# Refining a Minibinder Against a YlbF Family Regulator

The target is a YlbF family regulator from a Clostridiales bacterium: MPEEKTTETAILQMAGSLGRLIREDERYAKLTAAQNAYREDEELNRLIAEYNAQQTALSAAYAEKDRDNDAIRSIDARINTLYMEITENENYKNYVEAKELFDALISEVNDEIMFNITGEYPHHCGGECSGCSGCG

The starting design is a helical minibinder of 91 residues: NSESEFQRAARAFEEVVFELAEEVRENKDAEAILEKVKEFYEKLKRYKERADENYERTGLPSDQFRLQRLRVFLEILESEIKRLEERLEEQ

Folding the sequences together gives this model.
Amino acid sequence: MPEEKTTETAILQMAGSLGRLIREDERYAKLTAAQNAYREDEELNRLIAEYNAQQTALSAAYAEKDRDNDAIRSIDARINTLYMEITENENYKNYVEAKELFDALISEVNDEIMFNITGEYPHHCGGECSGCSGCG
Amino acid sequence: NSESEFQRAARAFEEVVFELAEEVRENKDAEAILEKVKEFYEKLKRYKERADENYERTGLPSDQFRLQRLRVFLEILESEIKRLEERLEEQ
């Protein structure tokens, strides 16, 4: 007769239960809805497409042998305006916020797992790296 | 606030990139300018490597836009390095 359960089977079953709880969490539902709204926002998509095109144009303008400084300034000004319009878009802000909240949940789950393995909560750069725009 | 911090860093990098490009256009000491541009290029490359790692972790669209901006700055500096190297070969 095979064993009732192995340690591997029990670990995977608990992981599956955890995944199902996370799937039912409000933060996951909000992330999914915000992601769909972000992808389907036609005005935002137009702004992003122009942002990318202007970035390519800026690099090309600098590569010209006889650089046109007025063109460069105009492209750069447009890029900055587009970035402001994109980041002020409600669907953009909602998606960023929802993703940050969901990622925080996942980070807390991982921290709890590591604490129960090692006896210590993991050290996170974002909370302790001074001068780090990211961790640097 | 991490987006605000990246936004401020991008503006600071942009200002330095534009200043270096102006020094290249003014046709000053090409060898000295080349050294400055290469030094800044390496610093920006290191910063972008850290931003790449952050984006892999976050997947945030704000981090994607920052990476695109940094990529273009590196391309601009590569163009300036090439331009300066050509000047030095003509001397």
């Amino acid at each position: 007769m095979p064993e009732e359960k192995t340690t591997e089977t029990a670990i995977l079953q608990m992981a599956g239960s955890l995944g199902r709880l996370i799937r039912e969490d409000e933060r996951y539902a909000k992330l999914t809805a915000a992601q769909n709204a972000y992808r389907e926002d036609e005005e935002l998509n137009r702004l992003i497409a122009e942002y990318n095109a202007q970035q390519t144009a800026l690099s090309a303008a600098y590569a010209e042998k006889d650089r046109d400084n007025d063109a460069i300034r105009s492209i750069d000004a447009r890029i900055n305006t587009l970035y402001m319009e994109i980041t002020e878009n409600e669907n953009y802000k909602n998606y960023v916020e929802a993703k940050e909240l969901f990622d925080a949940l996942i980070s807390e789950v991982n921290d709890e797992i590591m604490f129960n393995i090692t006896g210590e909560y993991p050290h996170h750069c974002g909370g302790e790296c001074s001068g780090c725009s990211g961790c640097g | 606030n991490s987006e605000s911090e990246f936004q401020r860093a991008a503006r600071a990098f942009e200002e330095v990139v534009f200043e270096l490009a102006e020094e290249v256009r003014e046709n000053k000491d090409a060898e000295a300018i080349l050294e400055k541009v290469k030094e800044f290029y390496e610093k920006l490359k290191r910063y972008k490597e850290r931003a790449d790692e952050n984006y892999e972790r976050t997947g945030l669209p704000s981090d994607q836009f920052r990476l695109q901006r940094l990529r273009v700055f590196l391309e601009i500096l590569e163009s300036e390095i090439k331009r300066l190297e050509e000047r030095l070969e003509e001397q």

The site is mostly helical. The binder's third helix runs from an aromatic patch on the target (Y38, Y51, Y83, Y92, Y95), past target Q55, S59 and D76, to target Y62 and the loop bearing R67. The binder's first helix lies alongside it.

All structures and effects on binding described here are computed predictions rather than measurements. Each mutant is made from the current lead, initially the starting design, and compared with it.

## 1. E to R at position 3

With E to R at position 3 on the binder, predicted binding is about flat. In the first helix, glutamate hydrogen-bonds to target Y83 and Y92, whereas arginine forms a salt bridge with target E100. One polar attachment appears to compensate for the other, and the lead is unchanged.

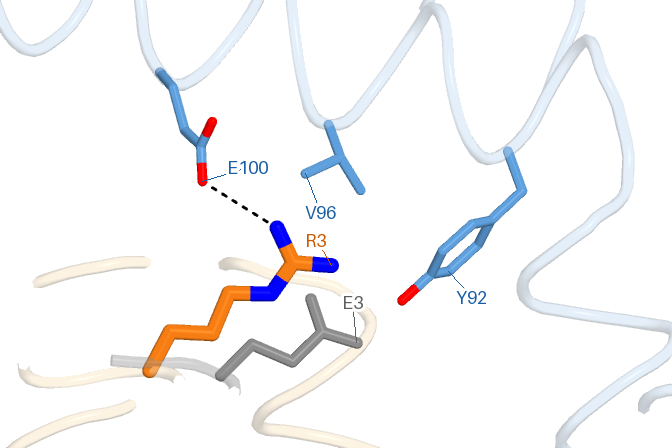
E to R at position 3, with the old binder laid onto the new pose: old side chain gray, new one orange, and target Y92, V96 and E100 blue. In every panel, a dashed line is a polar contact in that particular model; the text counts only contacts that most of the models share.

## 2. P to Y at position 61

The prediction for P to Y at position 61 is that binding is sharply down. Proline, at the start of the third helix, nestles against target Y38, Y92, Y95 and V96. Tyrosine finds no lasting contact, probably because it is too large for this niche. Proline stays.

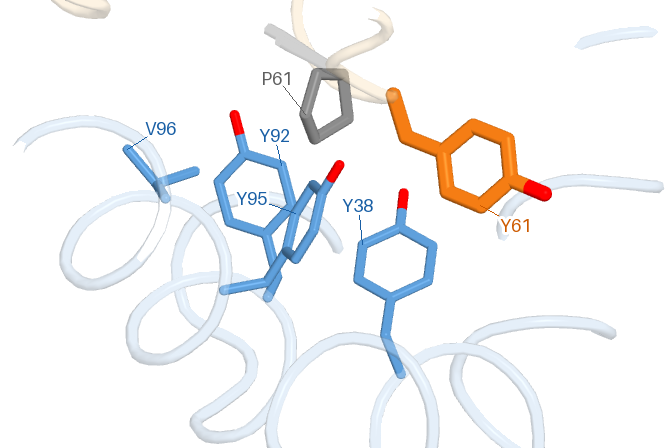
P to Y at position 61, with target Y38, Y92, Y95 and V96.

## 3. E to N at position 14 and R to F at position 50

Under E to N at position 14 and R to F at position 50, modelled affinity moves steeply downward. Binder E14 lies against the like-charged target D76, while asparagine hydrogen-bonds to target Y62. Binder F18 and A21 lose their packing on that tyrosine, which may outweigh any relief of repulsion. Position 50 has no steady contact in either form, but its influence cannot be excluded. Neither replacement is kept.

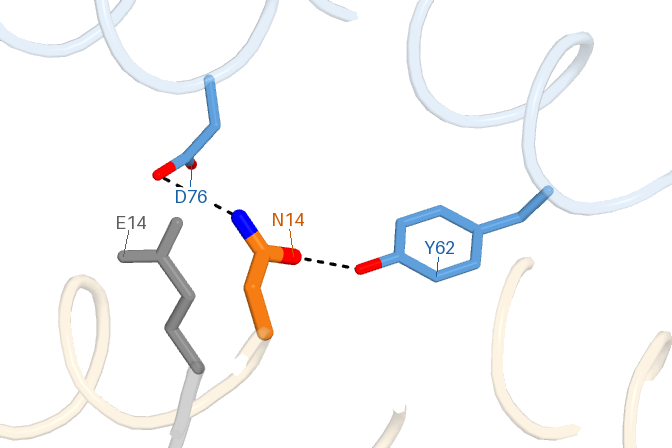
E to N at position 14, with target Y62 and D76 and the old binder laid onto the new pose.

## 4. V to M at position 24 and V to A at position 72

As a result of V to M at position 24 and V to A at position 72, predicted affinity decreases greatly. Binder V24 only grazes target R67, and methionine has no stable partner. Binder V72 rests on target Q55 and S59, whereas alanine scarcely reaches Q55, and the pose shifts. Lost packing midway along the third helix is a plausible cause. The pair is discarded.

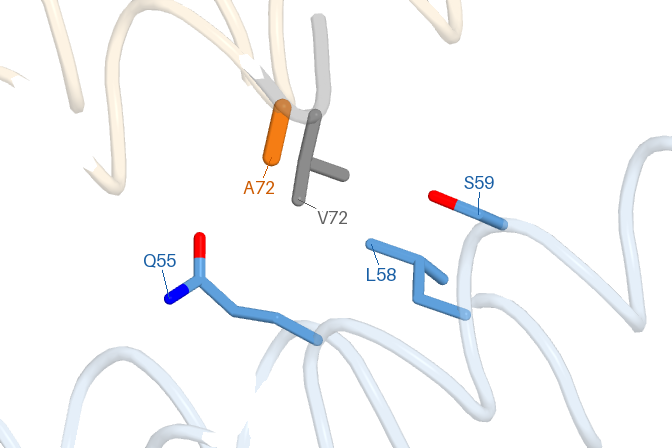
V to A at position 72, with target Q55, L58 and S59.

## 5. V to E at position 24

For the mutant with V to E at position 24, computed affinity holds roughly steady. Glutamate gives up valine's faint contact with target R67, and the lead stands. This tolerance hints that position 72 mattered more in mutant 4, although methionine at 24 is not tested alone.

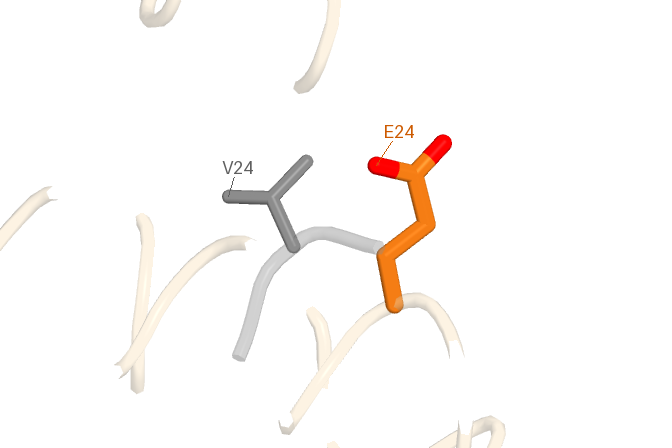
V to E at position 24, with the old binder laid onto the new pose and no target residue near enough to draw.

## 6. E to D at position 75 and R to H at position 83

Combining E to D at position 75 with R to H at position 83 is predicted to reduce binding severely. Binder E75 hydrogen-bonds to target S59, and binder R83 to the backbone of target Y62 and E64. Aspartate and histidine merely brush target S59 and A63, respectively, and seem too short to keep those bonds. Neither is adopted.

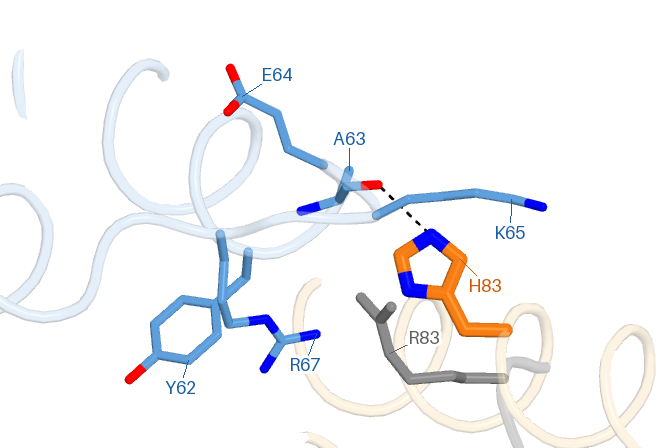
R to H at position 83, with target Y62, A63, E64, K65 and R67.

## 7. E to R at position 5

E to R at position 5 on the binder leaves predicted binding about level with the current lead. Neither side chain engages the target steadily, which probably explains why reversing the charge matters so little. Glutamate remains.

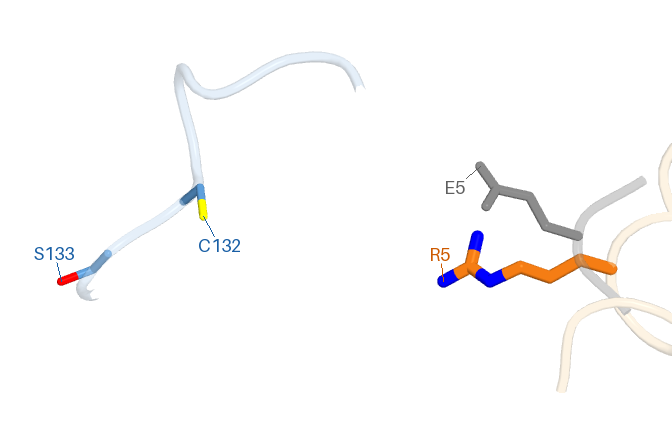
E to R at position 5, with target C132 and S133.

## 8. E to R at position 22 and V to S at position 72

For E to R at position 22 with V to S at position 72, the prediction is much weaker binding. Arginine loses glutamate's marginal contact with target N69. Serine adds hydrogen bonds to target Q55 and S59, but binder A21 loses its bond to target R67, and binder R69 its packing on target I79. Polar bonds may be poor compensation for valine's nonpolar bulk, though the replacements are not separated. The lead stands.

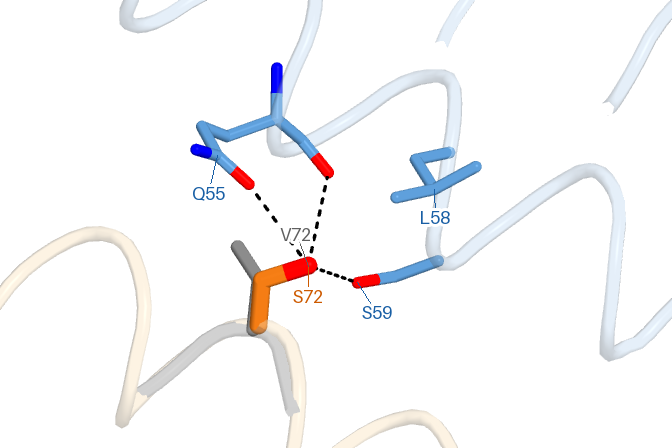
V to S at position 72, with target Q55, L58 and S59.

## 9. R to M at position 11 and S to H at position 79

Under R to M at position 11 and S to H at position 79, predicted affinity moves upward. Methionine lightly touches target N80, where arginine had no steady partner, and histidine, like serine, only skims target A63.

These contacts explain little, so the benefit may be indirect. Binder E3 and S62 gain packing on target Y83 and Y92, respectively, and binder Q7 bonds to the backbone of target N80, although binder F18 and P61 lose some packing. Both replacements enter the current lead, with credit belonging to the pair.

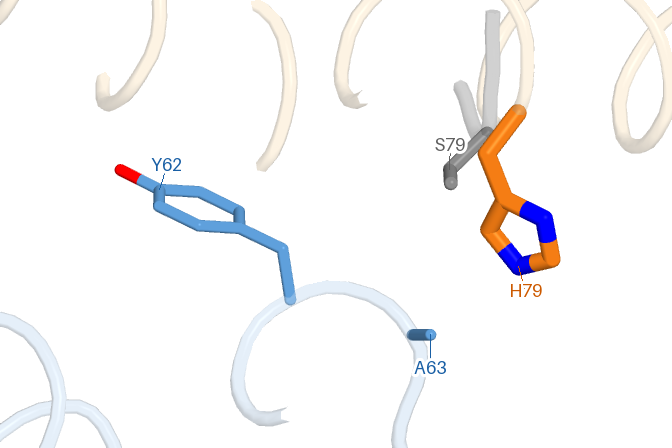
S to H at position 79, with target Y62 and A63.

## 10. R to F at position 83

As a result of R to F at position 83, modelled affinity decreases. In the current lead, this arginine sits near the like-charged target R67, and phenylalanine makes no steady contact. That alone does not explain the decline, but distant losses may, including a salt bridge from binder E15 to target R73. Arginine is retained.

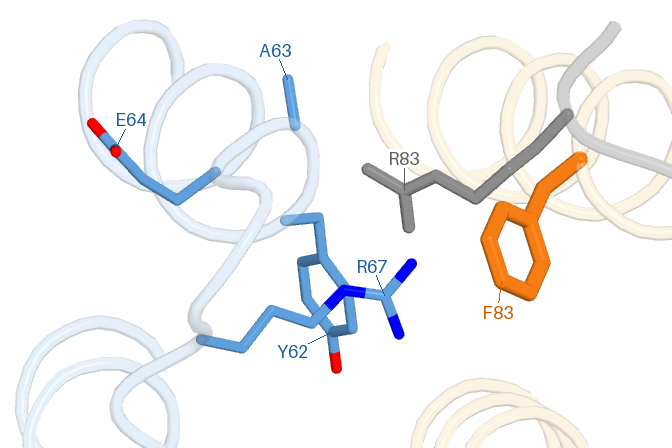
R to F at position 83, with target Y62, A63, E64 and R67.

## 11. R to H at position 25 and V to Y at position 72

For the mutant with R to H at position 25 and V to Y at position 72, expected affinity declines steeply. Position 25 makes only glancing contacts before and after. Tyrosine keeps valine's packing on target Q55 but trades target S59 for T56, while binder E3 and Q7 lose contacts. The large ring may disturb how the helices sit, though it is not tested alone. Both replacements are dropped.

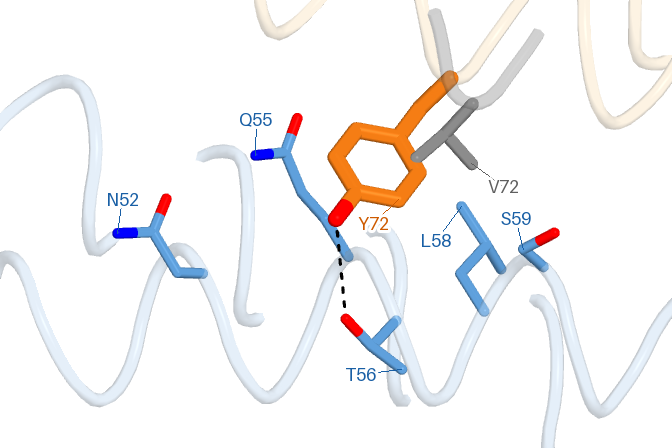
V to Y at position 72, with target N52, Q55, T56, L58 and S59.

## 12. L to F at position 60 and F to T at position 65

Together, L to F at position 60 and F to T at position 65 are predicted to reduce binding greatly. Binder F65 lies among target I48, Y51, Y83, I86 and Y92, of which threonine reaches only Y51. Loop residue 60 leaves target V96 for L31, Q35 and Y95, and the pose shifts. Emptying a hydrophobic pocket is the likelier cause. The lead is unchanged.

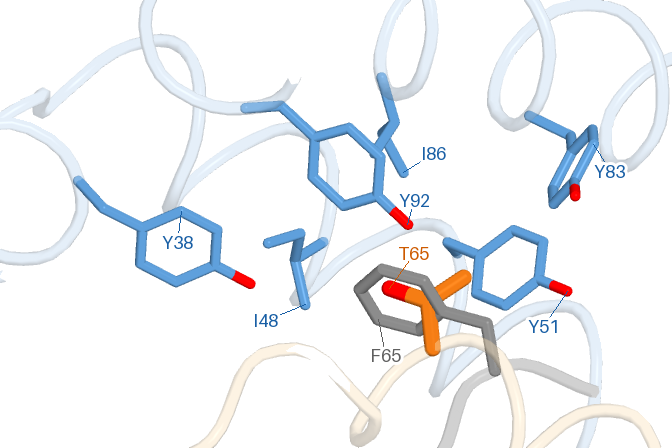
F to T at position 65, with target Y38, I48, Y51, Y83, I86 and Y92.

## 13. R to A at position 69 and E to K at position 80

With R to A at position 69 and E to K at position 80, predicted binding falls far below the current lead. Binder R69 and E80 form salt bridges with target D76 and R67, respectively, which neither new side chain could preserve. The mutant cannot be placed reliably, so this explanation rests on the old contacts alone. It is set aside.

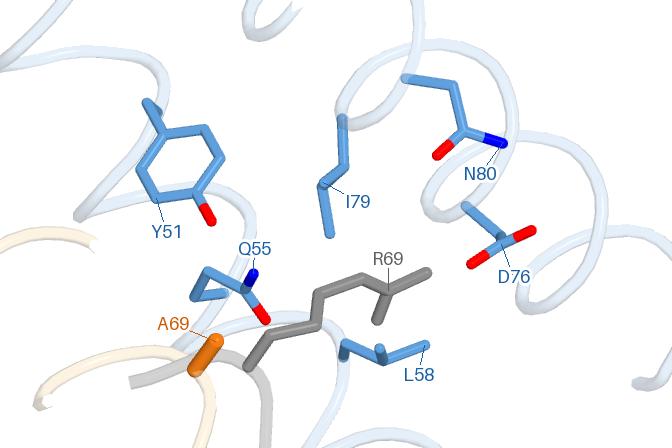
R to A at position 69, with target Y51, Q55, L58, D76, I79 and N80.

## 14. F to L at position 18

The prediction for F to L at position 18 is that binding is far down. Phenylalanine lies against target N69, I72 and R73, while leucine only grazes target Y62, I72 and D76. The salt bridge from binder E15 to target R73 also disappears. This surface seems to need the ring's breadth as well as its hydrophobicity, and phenylalanine stays.

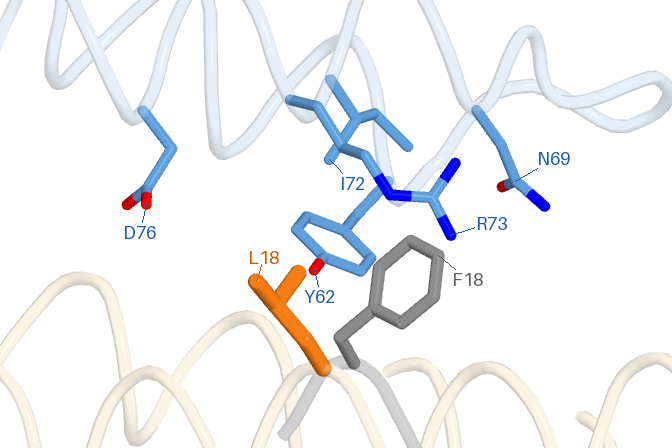
F to L at position 18, with target Y62, N69, I72, R73 and D76.

## 15. R to I at position 69 and E to D at position 75

Under R to I at position 69 and E to D at position 75, computed affinity moves sharply downward. No dependable pose emerges, so the new contacts are unknown. In the lead, binder E75 hardly reaches target S59, whereas binder R69 pairs with target D76 and lies against I79. The lost charge pair is a reasonable suspect, but aspartate at 75 also appears in the much weaker prediction for mutant 6. Neither replacement is kept.

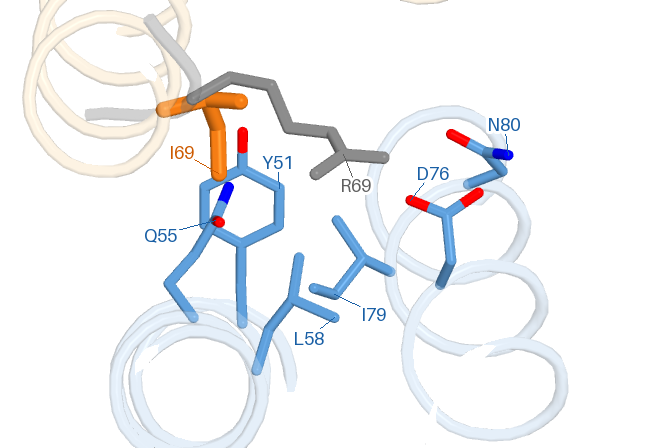
R to I at position 69, laid onto the earlier design's pose, with target Y51, Q55, L58, D76, I79 and N80.

## 16. E to A at position 14

As a result of E to A at position 14, predicted affinity increases. Glutamate presses against the like-charged target D76, while alanine just skims target Y62 and D76. Binder F18, R25 and R66 gain contacts with target Y62, R67 and Y83, respectively.

Relief of repulsion probably helps. However, asparagine also removes the charge in mutant 3, so either alanine's small, nonpolar character matters too, or the replacement at position 50 masked a benefit there. Alanine is carried forward.

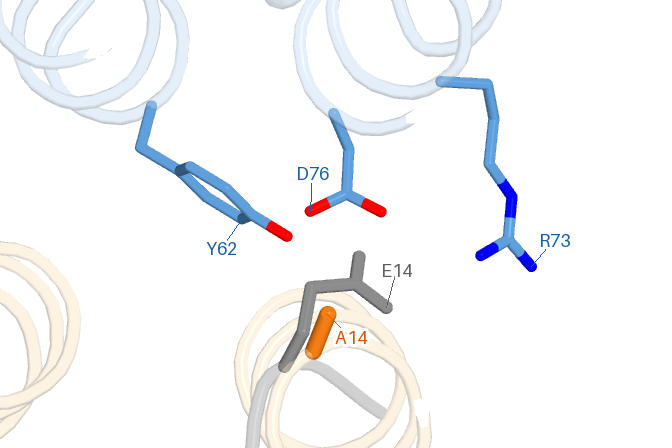
E to A at position 14, with target Y62, R73 and D76.

## The final design

The best design overall carries R to M at position 11, E to A at position 14 and S to H at position 79: NSESEFQRAAMAFAEVVFELAEEVRENKDAEAILEKVKEFYEKLKRYKERADENYERTGLPSDQFRLQRLRVFLEILEHEIKRLEERLEEQ

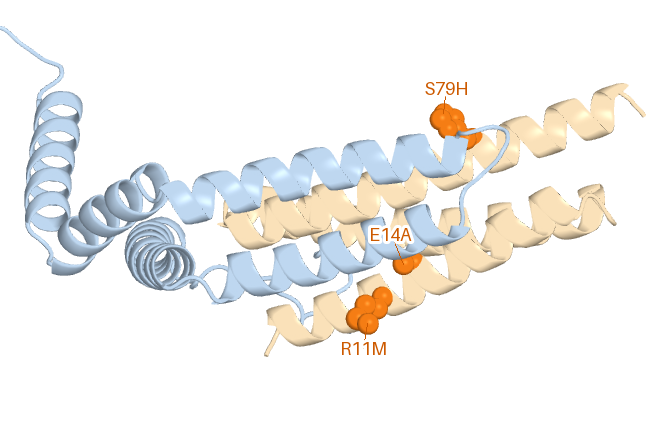
The final complex, with the target pale blue, the binder pale orange and side chains that differ from the start as orange spheres.

## What this target wants from a binder

The predictions favor closely fitted nonpolar side chains: a compact proline at binder position 61 against the target's tyrosines, and a phenylalanine at 18 against target I72 and R73. Paired replacements suggest, less directly, a large hydrophobic ring at binder position 65 and a medium-sized nonpolar residue such as valine at 72.

Around these, the predictions favor arginine at binder position 69, facing target D76, and a small uncharged residue at 14 beside that same aspartate. They also favor arginine at binder position 83, and methionine at 11 together with histidine at 79. Binder positions 3, 5 and 24 tolerate the charge changes tried.

For predicted binding, the things to avoid are an acid beside target D76, a bulky ring at binder position 61, and smaller side chains at the aromatic anchors. A new hydrogen bond is not sufficient reason to accept a replacement, since several mutants gain one and still fare far worse.